How does a small helical protein get a grip on a surface made mostly of strands and loops? This site mixes greasy valines and leucines with charged arginines and polar backbone groups, and each makes different demands on a side chain that approaches it. The target is a DUF982 domain-containing protein from the Rhizobium/Agrobacterium group, and the binder is a 72-residue minibinder. Every structure and outcome here is a computed prediction, untested by experiment.

Target sequence: MIRDAVVRVSADLNWNEPVSAVSRGLVLVTINGPAEAFDFLSNEWPARQGLIFEDARKAAMDALQGASRPADARSAFITACEDAGCLVRQIASR

Starting binder: MSEELRRALEELSREEGMSPEEALRIFREIHASEVARDAGGELNAREIMRGFKNESLFFRLFVLYLQDELAQ

A model of the two together, with the target as the first chain:
């Protein structure tokens, strides 16, 4: 059964530095944290869903459930985006 | 324009017979459509991409295009 939204407010888990990636619909999307990363991986992923993709999706879910750090989900998400070729470097980000 | 983007545009030209200038125009239109989506108009970017023989190359080029635009 899907829980009623994320157990915690998902914005509290947001990263200080967002990630930009291009969706399968050719839209530049800014991903601010694990919730948005999970959504992007699940619904907007532009490439094959291999092991790196699955690891990133699991890391995002784990962060939402409090089982890992949001930073770990960010790192896994970036790795997946690099592998898929959809990562766009942030200009205004640190 | 980055060297990576330039080389990829040449590859697209060889595979699709489309000039680099025309490809860049298409990318600008897709990106502008995204920016203008609040105005109720939207280009069907996925349908445009599906018209190409090498969709993976098209996608990669669009990503590189956006990277280059944001670096300005």

The binder meets the target with helices 2, 3 and 4. Each trial edits the parent sequence, meaning the best design so far, and is compared with it.

Binder A45, in helix 3, rests against target L26. Does A45→Q raise predicted binding? It doesn't; it lowers it. The glutamine still touches L26, but neighbouring binder R46 loses contact with target G25. A longer, polar side chain may fit this spot poorly and nudge its neighbour away.

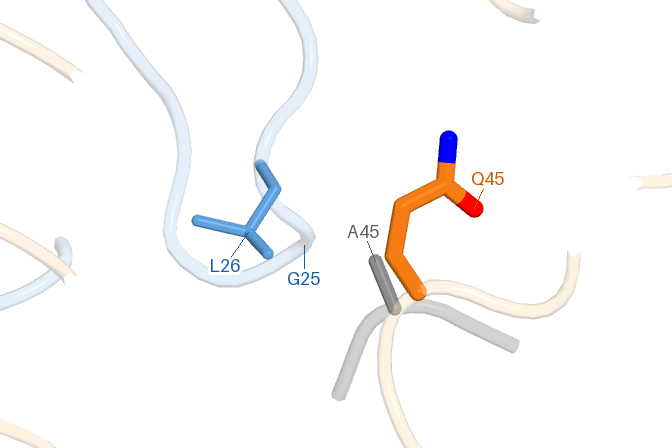
A45→Q beside target G25 and L26, with the old side chain in gray, the new one in orange and target residues in blue. These views use one predicted model apiece and draw its polar contacts as dashes; some don't hold up in repeat predictions, and the text doesn't count them.

Binder Q67, in helix 4, hydrogen bonds to the backbone of target R89. How does Q67→Y affect recognition of the target? Predicted recognition suffers. The tyrosine lies against target V88 and R89, but the hydrogen bond is gone, and the added surface apparently cannot pay for it.

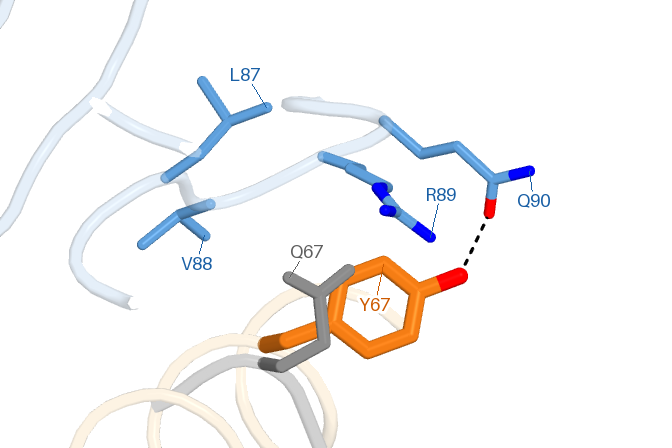
Q67→Y with target L87, V88, R89 and Q90.

Should Q67→I, which replaces the same hydrogen-bonding glutamine, be a priority when choosing binders to make? No; predicted binding falls. Isoleucine touches target V88 and has no polar group to offer the R89 backbone. Both replacements give up that bond, which suggests that it matters more here than greasy contact alone.

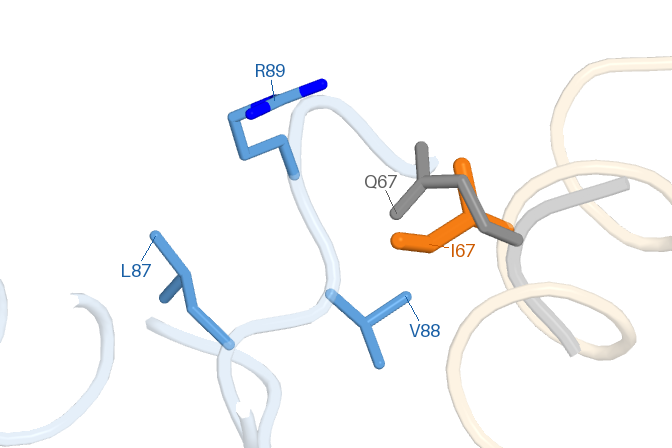
Q67→I with target L87, V88 and R89.

Binder M49, in helix 3, lies against target L26. Does M49→S strengthen binding? It doesn't; the prediction is weaker. Serine only grazes L26. Methionine's long, flexible, nonpolar chain can mould itself around a leucine, and a short hydroxyl side chain probably leaves that surface partly uncovered.

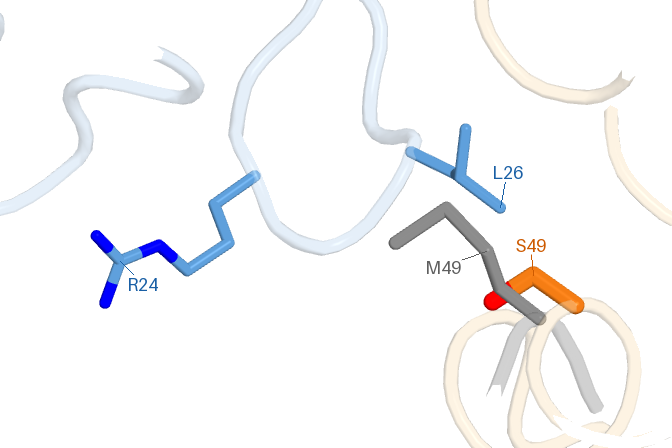
M49→S with target R24 and L26.

Binder L66, in helix 4, contacts target L28. What does L66→A do to recognition? Modelled recognition gets worse. Alanine no longer reaches L28 and merely brushes target V88. The likely cost is the leucine-to-leucine contact, which keeps both greasy side chains away from water.

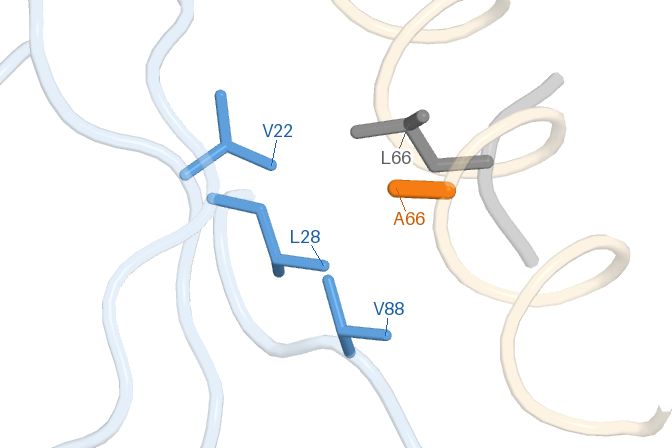
L66→A with target V22, L28 and V88.

Binder F59, in helix 4, nestles among target V22, L26, P46 and C86. Is F59→Q worth prioritizing? No; predicted binding falls sharply. The binder can no longer be placed reliably on the target, so there are no new contacts to interpret. The old ones suggest a reason: a polar amide is a poor substitute for a broad ring in largely nonpolar surroundings.

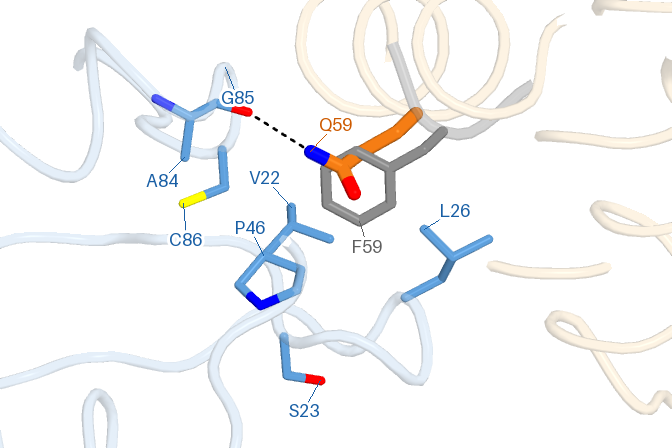
F59→Q with target residues including V22, L26, P46 and C86.

Binder E34, in helix 2, touches target V27, while binder V63, in helix 4, touches target V22 and C86. Does E34→M/V63→T raise predicted binding? It doesn't; it lowers it greatly, and the binder's position again becomes uncertain. Threonine puts a hydroxyl where valine had a methyl group, and methionine removes a charge. Either change could be responsible, and this trial cannot separate them.

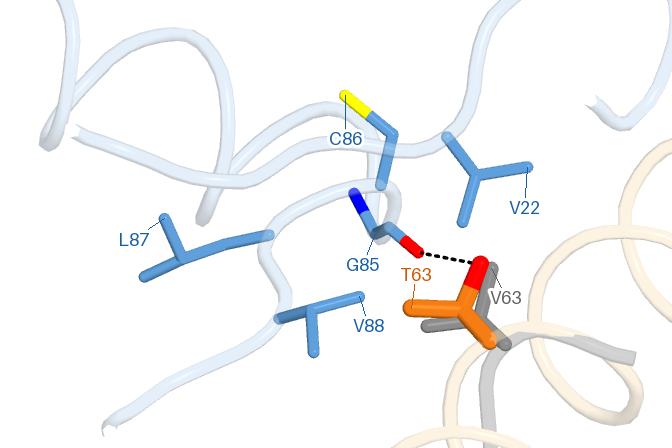
V63→T with target V22, G85, C86, L87 and V88.

Binder E34 sits against target V27, and binder L43, in helix 3, has no lasting contact with the target. How does recognition respond to E34→N/L43→E? Predicted recognition improves, and this design becomes the parent sequence. N34 keeps the V27 contact and adds a hydrogen bond to the backbone of target L26, while E43 makes no lasting contact.

Elsewhere, binder E42 now meets V27, and binder R46 no longer sits close to the like charge of target R24. An amide can both donate and accept hydrogen bonds, which makes asparagine a plausible partner for strand backbone. Still, the edits arrive together, so neither can take the credit alone.

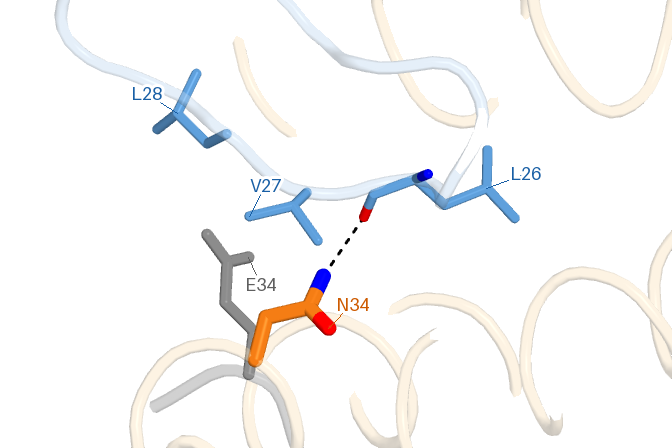
E34→N with target L26, V27 and L28.

Binder Q67 still holds its hydrogen bond to the backbone of target R89. Should Q67→E be prioritized? Yes; predicted binding rises, and the edit joins the parent sequence. Glutamate keeps the bond and also lies against target V88, though binder V63 loses touch with target C86. Unlike tyrosine and isoleucine, it adds contact without sacrificing the bond, and its negative charge probably suits the nearby arginine.

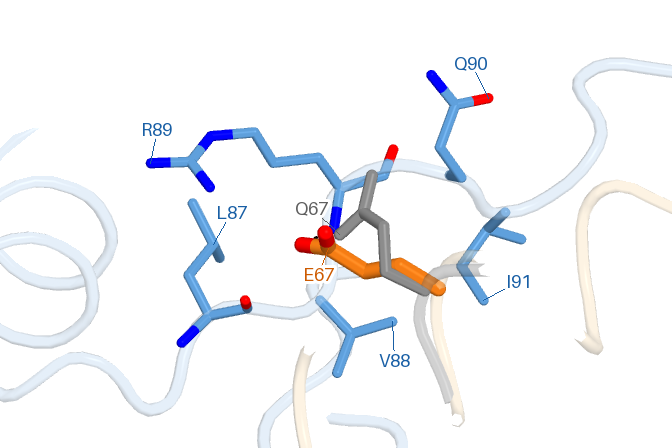
Q67→E with target L87, V88, R89, Q90 and I91.

In the current parent sequence, binder R46, in helix 3, touches target G25. Does R46→M raise binding? In the prediction it does, and the edit is carried forward. Methionine lies against both target R24 and G25, and binder V63 regains its contact with target C86. An arginine has a hydrocarbon stem beneath its charged tip, and a long, neutral side chain can probably settle along R24 without the repulsion that another arginine would feel.

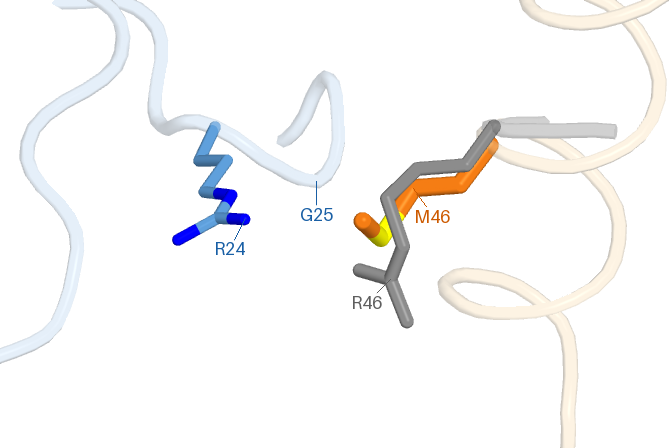
R46→M with target R24 and G25.

Binder M18 sits in a loop and makes no lasting target contact. What effect does M18→I have on recognition? Predicted recognition looks essentially the same, so the parent sequence keeps methionine. Isoleucine also stays off the target, and exchanging nonpolar residues this far from the interface seems to matter little.

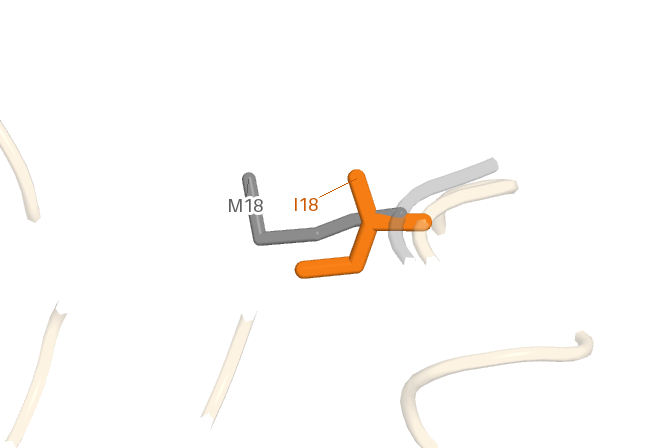
M18→I, with no target residue close enough to be drawn.

Binder F59 spans target V22, L26, P46 and C86. Does F59→R deserve priority? No; predicted binding drops steeply. Arginine touches P46 and hydrogen bonds to its backbone, but gives up V22, L26 and C86. Binder F58 now meets target L26, and binder V63 meets target V88. These additions apparently cannot replace the ring's coverage, and a charge is likely to be costly in so greasy a spot.

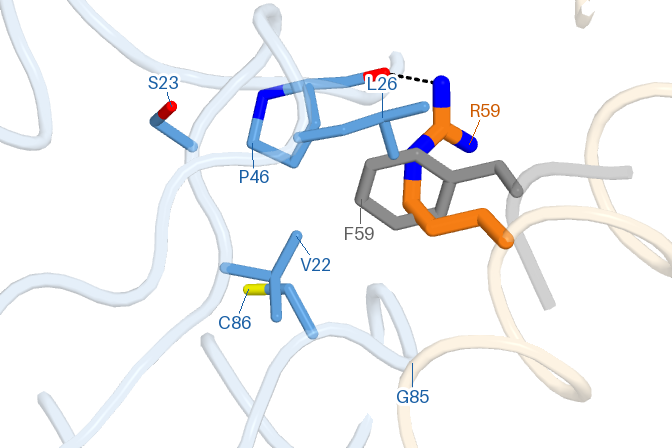
F59→R with target residues including V22, L26, P46 and C86.

Binder M46 lies along target R24 and G25. Does M46→E raise predicted binding? It doesn't; it lowers it by a wide margin. Glutamate keeps both contacts and even forms a salt bridge with R24, so the contacts alone do not explain the loss. Perhaps stripping water from the carboxylate costs more than the bridge returns, or nearby binder E42 and E43 repel it. Neutral methionine fares better here than either charged residue.

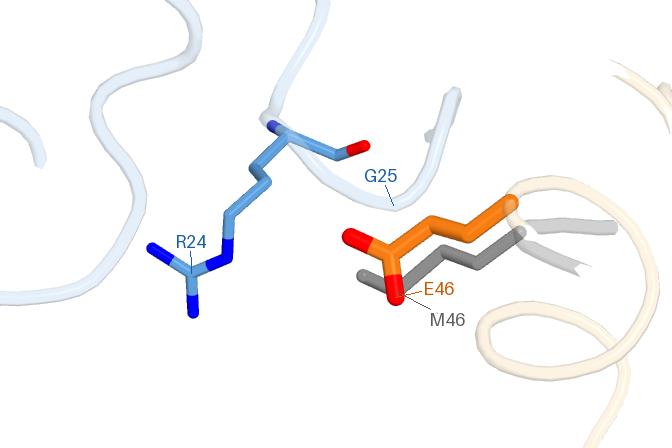
M46→E with target R24 and G25.

Binder G41, in helix 3, and S56, in helix 4, have no lasting contact with the target. How does G41→A/S56→D affect recognition? Modelled recognition is about the same, and neither edit is kept. Neither new side chain engages the target. Both positions may be tolerant, although opposing effects could also cancel.

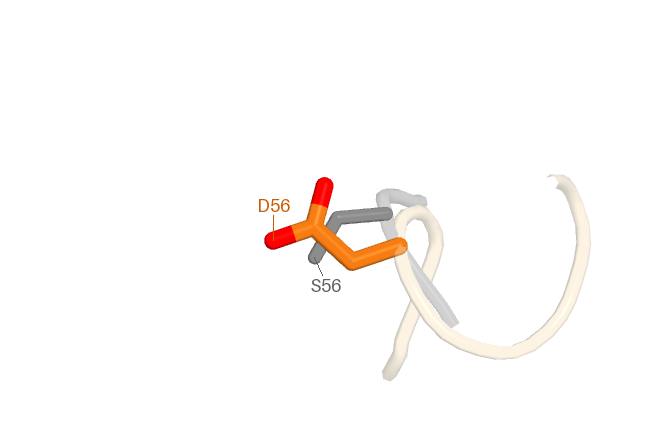
S56→D, with no target residue near enough to show.

Binder F59 covers target V22, L26, P46 and C86, while binder A71, near the end of helix 4, just brushes target I91. Should F59→I/A71→D be prioritized? No; predicted binding falls a long way. Isoleucine only skims target L26, P46 and G85, and D71 makes no lasting contact. Binder F58 again meets target L26, and binder V63 meets target V88. The thinner coverage at position 59 is a likely cause, but the aspartate may contribute.

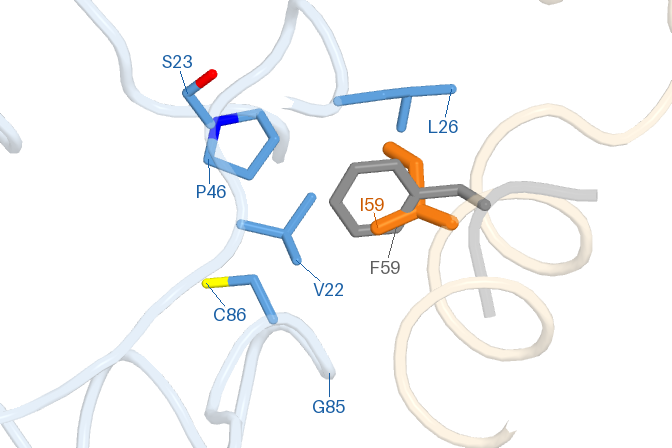
F59→I with target residues including V22, L26, P46, G85 and C86.

Binder H31, in helix 2, has no lasting target contact. Does H31→Y raise binding? It doesn't; predicted binding is far lower. Tyrosine does not engage the target either, so the contacts offer no explanation. The larger ring might disturb how the binder's own helices fit together, but that is a guess.

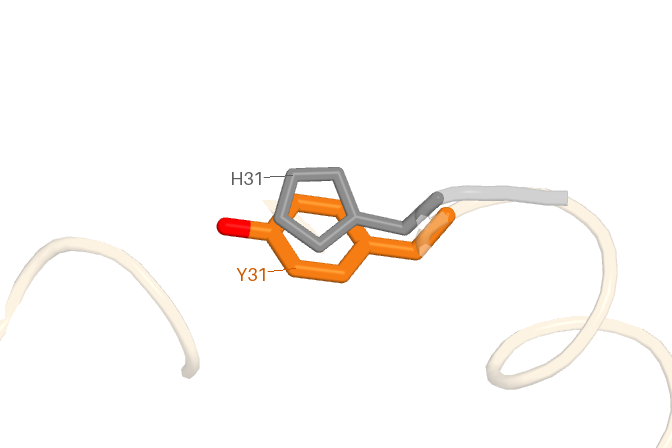
H31→Y, with the old binder laid onto the new pose and no target residue close enough to be drawn.

In helix 4, binder F62 rests against target V22 and L26, and binder Y65 has no lasting target contact. What does F62→Y/Y65→L do to recognition? Predicted recognition suffers badly. Y62 keeps both contacts and adds a hydrogen bond to the L26 backbone, L65 stays off the target, and binder R60 gains a hydrogen bond to the backbone of target G85. These gains leave the loss unexplained. The hydroxyl may be awkward to bury, or Y65 may support the binder's fold, and the paired edits cannot tell us which.

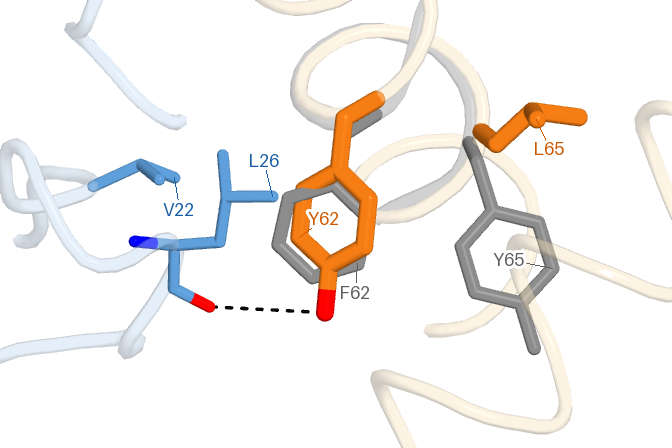
F62→Y/Y65→L with target V22 and L26.

The ring of binder F59 reaches target V22, L26, P46 and C86. Is F59→V one to prioritize? No; predicted binding falls heavily. Valine retains only C86, and the contacts of binder F58 with target L26 and binder V63 with target V88 appear once more without making up the difference. Since valine is nonpolar and is the only edit, greasiness alone seems insufficient. Taken with glutamine, arginine and isoleucine, it points to a need for a side chain that is both broad and nonpolar.

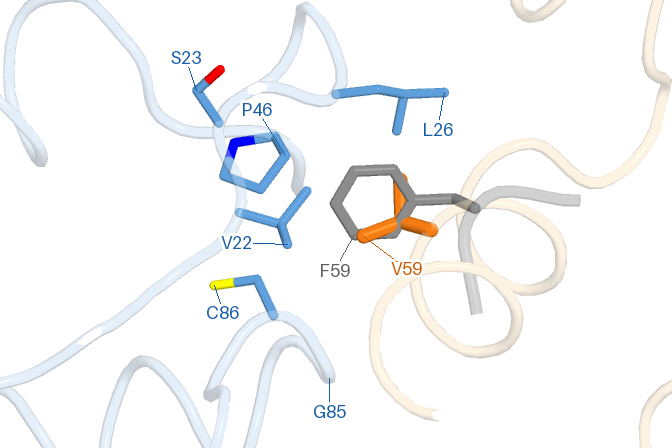
F59→V with target residues including V22, L26, P46 and C86.

The best design overall carries E34→N/L43→E/R46→M/Q67→E. It is predicted to bind far better than the starting binder, and its interface is modelled with confidence. In this complex, binder E67 also forms a salt bridge with target R89, and binder L70 lies against target Q90.

Final binder: MSEELRRALEELSREEGMSPEEALRIFREIHASNVARDAGGEENAMEIMRGFKNESLFFRLFVLYLEDELAQ

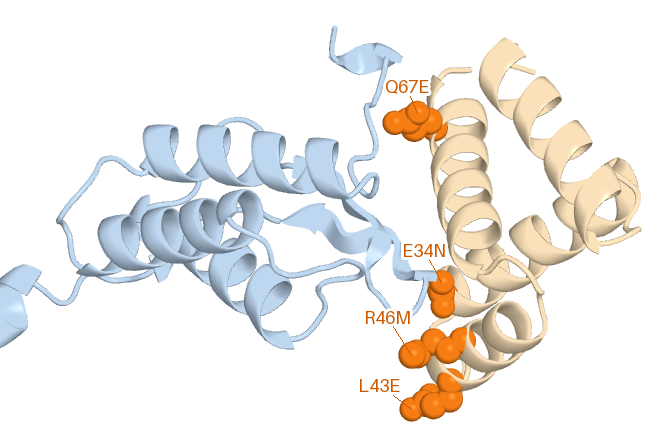
The final complex, with the target in pale blue, the binder in pale orange and the side chains that differ from the start as orange spheres.

For this target, the predictions favor a nonpolar core built around target V22 and L26. Binder F59 is its clearest requirement, with a broad ring that also reaches target P46 and C86. Binder F62 and V63 lie against target V22, while binder I30, F62, the small A45 and the long M49 surround target L26. Binder L66 supplies the reach needed for target L28.

Around that core, the predictions favor a long, neutral side chain at binder position 46, beside target R24, and a glutamate at binder position 67, which pairs with both the backbone and the charge of target R89. Asparagine at binder position 34 bonds to the target L26 backbone, though its benefit is seen only together with L43→E.

The predictions argue against shrinking the nonpolar contacts or making them polar, placing either charge at binder position 46, and trading the hydrogen bond at position 67 for bulk. They also advise caution with binder H31, despite its lack of target contact. A new hydrogen bond or salt bridge is no guarantee of better predicted binding, and the favored ones come with the surrounding nonpolar core intact.